# Tuning a nanobody against a LigB dioxygenase subunit

The target is the catalytic LigB subunit of an aromatic ring-opening dioxygenase from Pseudonocardiaceae, or possibly one domain of it. Its binding site consists mostly of loops rich in proline and glycine, with contributions from helices and strands.

Target sequence: MIDRVALVPQPPLLVPELVPGVLRETSAVREAAEEAVRWLRGGAGTWLAVGPGDGESCGHYEPWRHGSFVGYGADVRVSLADRDGAVPGDAAADLPLPVLMTGWLRARAGVAEARVEVVDAGSAPEECARVGRRLGRCAERIGLLVLGDGSTRHGQRAPGGPDERAAGFDEMVAAALAEVDVEALGSLDTAEAAELGASGRAPWQVAAGMARSRAVGDAEDDRKWRGEMLYSGAPFGVGYHVAIWERV

Starting nanobody: QVQLQESGGGLVQAGGSLRLSCAASGSSGSIWLAGWYRQAPGKEREFVATIFNDGSTYYADSVKGRFTISRDNAKNTVYLQMNSLKPEDTAVYYCAVNLDGSGSGGLGFQYWGQGTQVTVSS

Folding the sequences together gives this model.
């Protein structure tokens, strides 16, 4: 049973060791993400994360997995579960970013273990909704961590070049995340999200599908969700959103 | 395939200066984000400086005021001017770039150079 969701961005810049020179500019989004995951821990001691990927990186990552941010500039070692010793020096540097970021966030929140589902960023909305419904029928008490970024096309700093649609896209996403507007999230267009470089579309649609689903063993439950936005901004030309959802 | 060519390393006396260059080739994309990192023997790779496509720069505290990162977008080249060098600056210096944000939505460096040795004698 999922009663709490944390929706956070996944840029490597959240990890202070990777970009110590920009710590002031990243502190607001990092602090919001840390607040969200500490709150998520308060609801369950085990996490399932959903984040975007492509091709063979897609699939399920078990709690014994471990890796490193060495490919991003520093050997910050992470694991999906607490370990009896240091993370080995041969930590897998080729793990997908959502797996690495889940390991980092899990450790900061003090969660004993997490699993990660890496979903294809191009998955159709119907496929995302079906995955979400499956998660909503899970009997296990788990926290849902949803990883994804907004558009990469905000203004002068935009890594993909500016696109005037980026602001409206991320304003709508922020409003939908804040209000748990599952219809608005479900209607996000696959092609538009891809053109705007928004990696979060598929994970957000999985979360929306989960929020619409019934709890296991309670066919009559009319599930309600309350949302709260903790951060929304585009400090480096990429939209970042931090939100929490609680079943009421 | 993108390749990074670092140059400008060498041996220099304490208090001296060096200028490192990093040329990116094999891509039509411009540099979105570039950085310099360094690694001394037996130590972890550490951040030195970063420059964004809008010209914003960031430095490690240990080099602030002595080192300057810059870029020439026409040449797809990033520079590190290192002044007032100290023996503690001795390391292999690596260039790293992100050319276009790569569409993944995550920030990070896509490509790394092979490194250039900087040795500062006392």
């Amino acid at each position: 049973m999922i009663d709490r969701v944390a929706l956070v961005p996944q840029p490597p810049l959240l990890v202070p060791e990777l970009v110590p020179g920009v710590l002031r500019e990243t502190s607001a989004v990092r602090e919001a993400a840390e607040e969200a995951v500490r709150w998520l821990r308060g609801g369950a001691g085990t996490w399932l994360a959903v984040g975007p990927g492509d091709g063979e990186s897609c699939g399920h990552y078990e709690p014994w997995r471990h890796g490193s941010f060495v490919g991003y500039g520093a050997d910050v070692r992470v694991s999906l579960a607490d370990r009896d010793g240091a993370v080995p020096g041969d930590a897998a540097a080729d793990l997908p970013l959502p797996v690495l970021m889940t390991g980092w966030l899990r450790a900061r929140a003090g969660v004993a273990e997490a699993r990660v589902e890496v979903v294809d960023a191009g998955s159709a909305p119907e496929e995302c909704a079906r995955v979400g419904r499956r998660l909503g029928r899970c009997a296990e008490r788990i926290g849902l961590l949803v990883l994804g970024d907004g558009s990469t096309r905000h203004g002068q700093r935009a890594p993909g070049g500016p696109d005037e649609r980026a602001a409206g896209f991320d304003e709508m996403v922020a409003a939908a995340l804040a209000e748990v507007d599952v219809e608005a999230l479900g209607s996000l267009d696959t092609a538009e999200a891809a053109e705007l470089g928004a990696s979060g579309r598929a994970p957000w649609q999985v979360a929306a599908g989960m929020a619409r689903s019934r709890a296991v063993g309670d066919a009559e439950d009319d599930r309600k969700w309350r949302g709260e936005m903790l951060y929304s901004g585009a400090p480096f030309g990429v939209g970042y959103h931090v939100a929490i959802w609680e079943r009421v | 395939q993108v390749q990074l060519q670092e140059s400008g390393g060498g041996l220099v006396q304490a208090g001296g200066s060096l200028r490192l260059s990093c040329a990116a080739s094999g891509s039509s994309g411009s540099i979105w984000l570039a950085g310099w990192y360094r690694q001394a023997p037996g130590k972890e790779r550490e951040f030195v400086a970063t420059i964004f496509n809008d010209g914003s720069t960031y430095y490690a505290d240990s080099v602030k005021g002595r080192f300057t990162i810059s870029r020439d977008n026409a040449k797809n080249t990033v520079y590190l001017q290192m002044n007032s060098l100290k023996p503690e600056d001795t390391a292999v210096y690596y260039c790293a770039v992100n050319l276009d944000g790569s569409g993944s939505g995550g920030l990070g460096f896509q490509y790394w150079g092979q490194g250039t040795q900087v040795t500062v004698s006392s």

Residues are numbered sequentially along each chain, without an antibody numbering scheme. All structures and binding outcomes here are computed predictions, not measurements.

At the start, the binder's CDR2 loop gathers around target R157, its framework F47 rests on target P20 and G21, and its CDR3 residue L107 lies against target L13 and F236. Each trial is compared with the parent sequence, the best design up to that point.

## Trial 1: D54F and S56E

Together, D54F and S56E in CDR2 are expected to hurt. Binder D54 forms a salt bridge with target R157, and binder S56 hydrogen-bonds to the same arginine. The variant has no reliable pose, but phenylalanine cannot pair with a charge as aspartate does, and the new glutamate apparently fails to compensate.

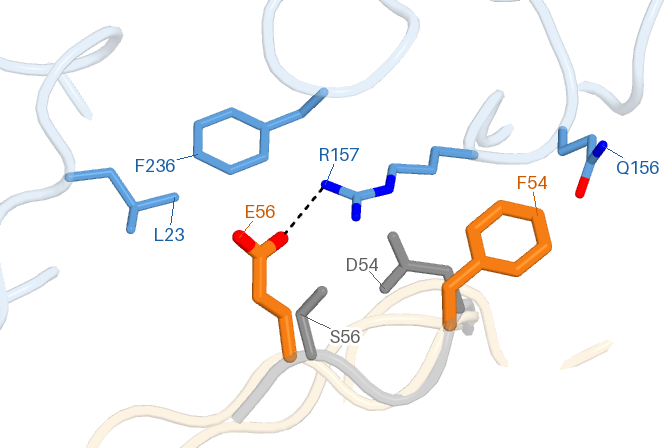
D54F and S56E near target Q156 and R157, with old side chains gray, new ones orange and target residues blue. Throughout, dashed lines are the polar contacts of just the one model drawn; only those that persist from model to model count as bonds in the text.

## Trial 2: D54N, D100E and G105F

Combining D54N in CDR2 with D100E and G105F in CDR3 is expected to hurt. Asparagine keeps the shape of binder D54 but loses the charge facing target R157. The two CDR3 positions only graze the target in the parent sequence. The variant cannot be placed confidently, so the lost salt bridge is just one possible cause.

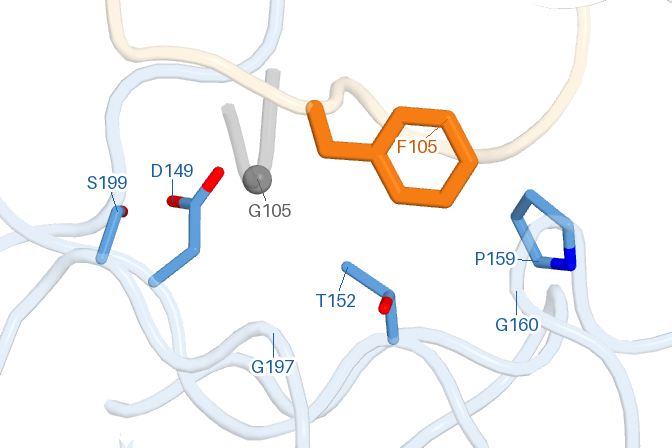
G105F with target D149, T152, P159 and S199.

## Trial 3: N98G and F109Y

The CDR3 substitutions N98G and F109Y are expected to help. Binder F109 only brushes target G71 and Y72, whereas the tyrosine settles against target V19. Position 98 makes no lasting contact either way, though glycine may let the loop bend differently. Their contributions cannot be separated, and both enter the parent sequence.

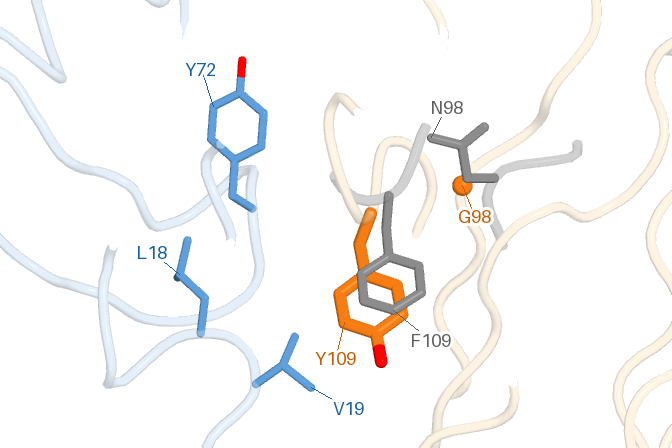
F109Y and N98G with target L18, V19 and Y72.

## Trial 4: Y58L, G101R and G105S

Y58L in CDR2, with G101R and G105S in CDR3, is expected to hurt badly. Binder Y58 lies across target G21, V22 and E25 and hydrogen-bonds to target E25 and R157, while the two glycines make little or no contact. No convincing pose emerges, plausibly because leucine offers neither the flat ring nor the hydroxyl.

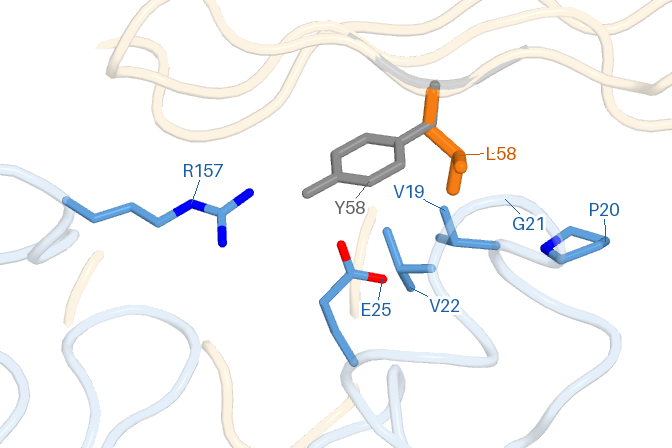
Y58L laid onto the earlier design's pose, beside target G21, V22, E25 and R157.

## Trial 5: D100E and G101W

Introducing D100E and G101W into CDR3 is expected to hurt. Binder position 100 touches target P159 with either acid. Where binder G101 only skims that proline, tryptophan makes a backbone-to-backbone hydrogen bond with it and reaches target T152. These added contacts do not explain the result, and the pair is not kept.

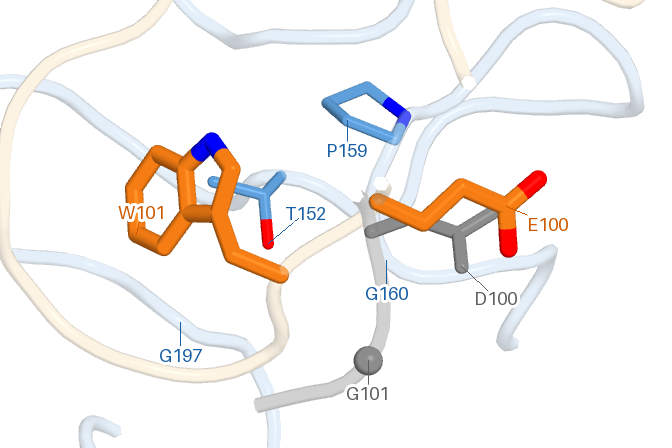
G101W and D100E with target T152, P159 and G160.

## Trial 6: N53Y and G105N

Pairing N53Y in CDR2 with G105N in CDR3 is expected to hurt considerably. In the parent sequence, binder N53 hydrogen-bonds to the backbone of target R157, and binder G105 has no steady partner. The variant's placement is uncertain, but a bulky ring may fit poorly where a small amide meets the target's main chain.

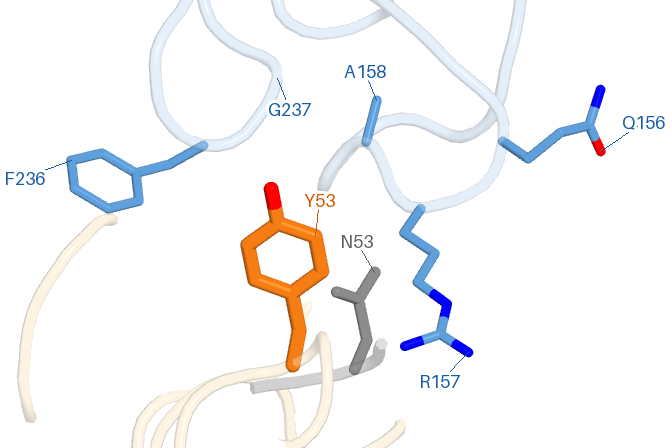
N53Y beside target Q156, R157 and A158.

## Trial 7: G29L and Y109F

G29L in CDR1 and the reversion Y109F in CDR3 are expected to hurt. Binder G29 has no regular contact, and binder Y109 leans on target V19. Leucine might disturb the shape of CDR1, but without a dependable pose neither substitution can be singled out.

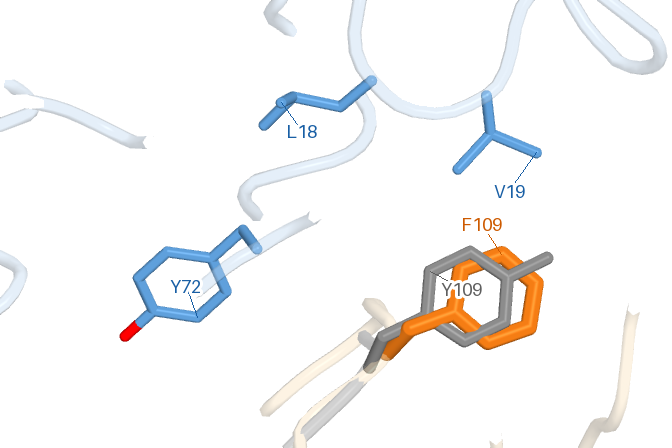
Y109F with target L18, V19 and Y72.

## Trial 8: S30T, W32A and Y109F

S30T and W32A in CDR1, together with Y109F, are expected to help greatly. Binder A32 loses the tryptophan's hydrogen bond to the backbone of target R157 but still sits against target P159, which binder T30 now grazes. Binder F109 keeps the contact with target V19, so that contact needs no hydroxyl.

Elsewhere, binder S104 gains contact with target P12, and binder L107 with target L13 and F236. Removing the large tryptophan may let CDR3 settle closer, although no variant isolates that change. All three substitutions are carried forward.

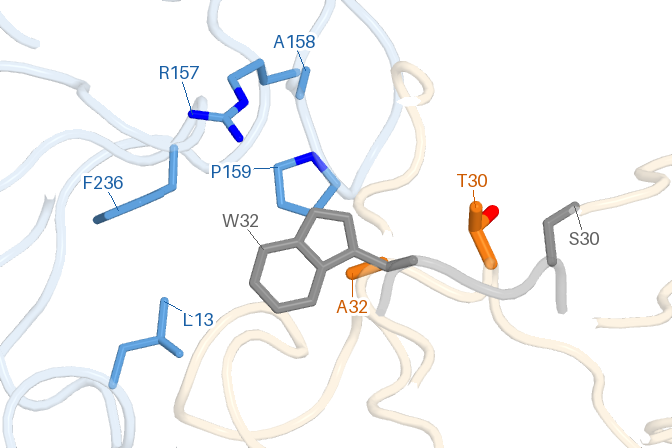
W32A and S30T near target R157, A158 and P159.

## Trial 9: N53F and S56G

In CDR2, N53F plus S56G is expected to hurt severely. Binder N53, which now hydrogen-bonds to the backbone of target A158, gives way to a ring resting on target P159. Glycine drops the bond from binder S56 to target R157.

The losses spread: binder Y58 loses its bond to target R157, binder F52 leaves target L13, and binder L107 leaves target P159. Nonpolar contact seems a poor trade for this polar network.

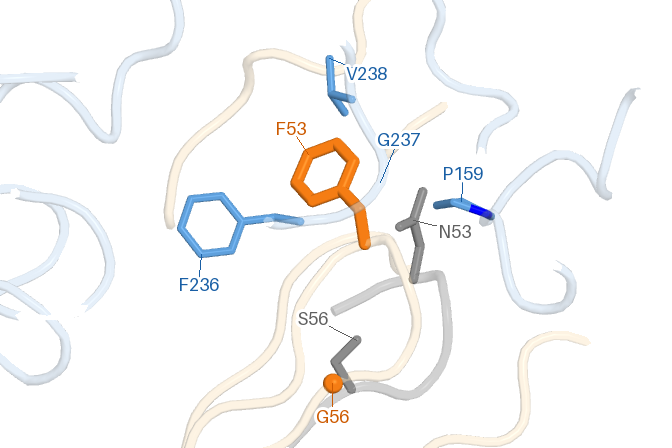
N53F and S56G, with the old binder laid onto the new pose, near target P159, F236 and V238.

## Trial 10: N53A, S104K and F109L

N53A in CDR2, alongside S104K and F109L in CDR3, is expected to hurt a great deal. Alanine cannot make the side-chain bond to target A158, lysine puts a long, charged group where serine meets target P12, and leucine replaces the ring on target V19. Any of these could matter, as the variant finds no trustworthy pose.

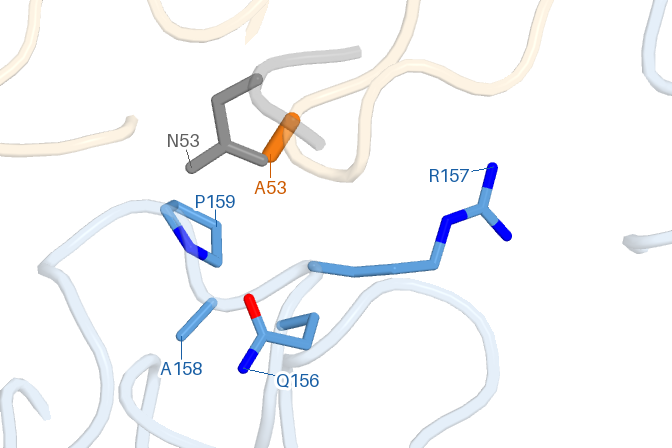
N53A laid onto the earlier design's pose, beside target R157, A158 and P159.

## Trial 11: Y58K, Y59S and G108M

Making Y58K and Y59S in CDR2 and G108M in CDR3 is expected to hurt sharply. Binder Y59 and G108 touch the target only lightly, but binder Y58 covers target G21, V22 and E25 and bonds to target R157. The new pose is unresolved. As with Y58L, losing the ring may be costly, and lysine could also repel the arginine.

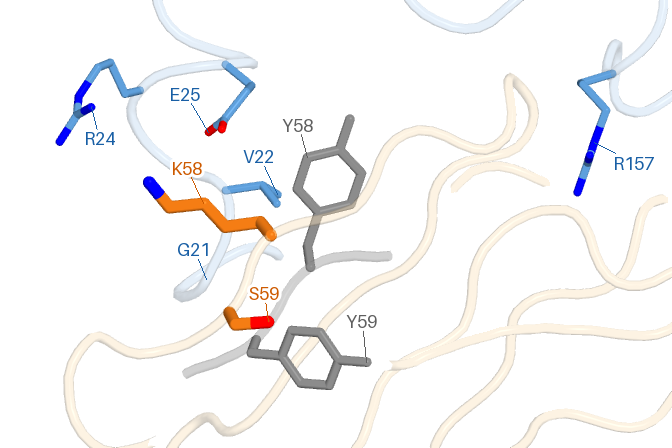
Y58K and Y59S with target G21, V22, E25 and R157.

## Trial 12: T30A, T50N and L107P

T30A, T50N and L107P, one in each CDR, are expected to hurt heavily. Both threonines make only glancing contacts. Binder L107, however, nestles among target L13, P159, F236 and V238 and shares a backbone hydrogen bond with that L13. Proline has less reach and no backbone NH, making it the likeliest cause, though no firm pose confirms this.

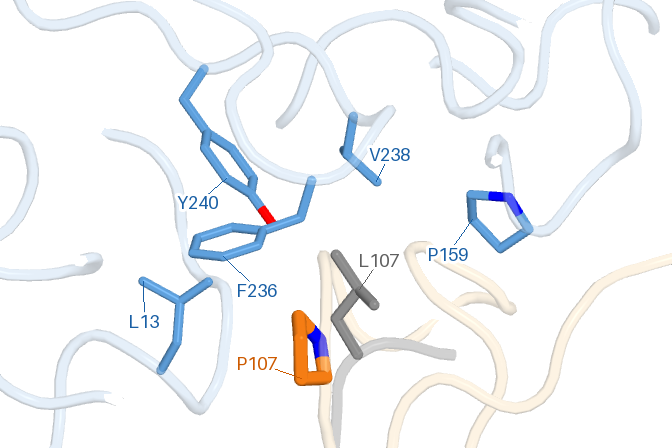
L107P among target L13, P159, F236 and V238.

## Trial 13: D100E and G101W

On the current parent sequence, D100E and G101W are expected to help. Binder G101 has no stable contact, whereas tryptophan spreads over target T152, P159 and V238. Binder E100 stays on target G160 but lets go of target P159. Binder S104 moves from target P12 to target G53 and gains a backbone hydrogen bond to target Q10, while binder L107 releases target P159 and V238.

The same pair is unfavorable in trial 5, before S30T, W32A and Y109F. Perhaps the surface around target P159 accommodates one tryptophan better than two. Both substitutions are kept.

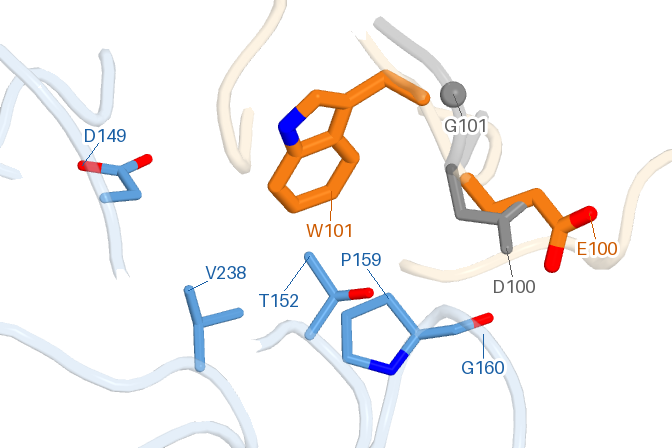
D100E and G101W with target T152, P159, G160 and V238.

## Trial 14: F52Y and G105V

F52Y in CDR2 with G105V in CDR3 is expected to hurt markedly. Binder F52 sits among target L13, V22 and F236, a nonpolar patch where a hydroxyl may lack a partner. Binder G105 now bonds through its backbone to target Q10, an arrangement that branched valine could strain. With no clear pose, both explanations remain tentative.

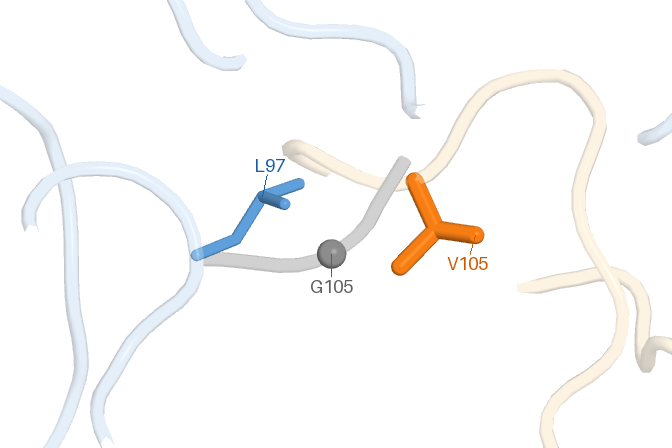
G105V beside target L97.

## Trial 15: G106T and G108E

Replacing two CDR3 glycines through G106T and G108E is expected to hurt substantially. Binder G106 skims target P11, P12, L97 and D149, and binder G108 skims target P12 and L13. The variant has no credible placement. These glycines flank binder L107 and may supply the flexibility and clearance it needs.

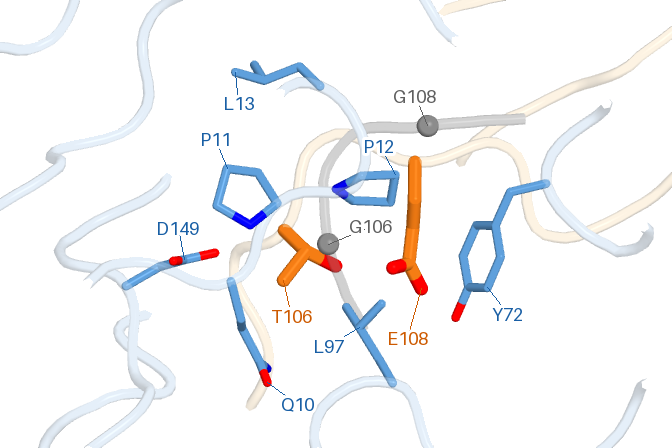
G106T and G108E near target P11, P12, L13 and L97.

## The final design and what the target wants

The best design comes from trial 13 and carries S30T, W32A, N98G, D100E and G101W. Its interface is modelled with confidence, and its predicted binding is far better than that of the starting nanobody.

Final sequence: QVQLQESGGGLVQAGGSLRLSCAASGSSGTIALAGWYRQAPGKEREFVATIFNDGSTYYADSVKGRFTISRDNAKNTVYLQMNSLKPEDTAVYYCAVGLEWSGSGGLGFQYWGQGTQVTVSS

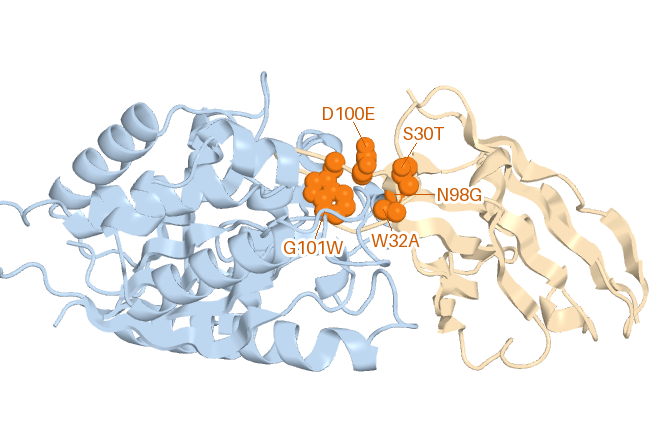
The whole final complex, with the target pale blue, the binder pale orange and side chains that differ from the start as orange spheres.

The predictions favor nonpolar side chains on the target's hydrophobic patches: binder F52 and L107 against target L13 and F236, and binder F47 and F109 against target V19. Binder Y58 adds a ring over target G21, V22 and E25, while binder Y37 and W112 hydrogen-bond to the target's backbone from the framework.

Around target R157 and A158, they favor a small amide at binder position 53 and a negative charge at 54. Near target P159, tryptophan at binder position 101 is favored only in the background that includes a small residue at 32.

The predictions argue against removing those CDR2 polar groups, replacing binder Y58, adding a hydroxyl at binder position 52, putting proline at 107, or enlarging the glycines at 105, 106 and 108. Because every trial combines substitutions, each of these position-specific preferences is an inference.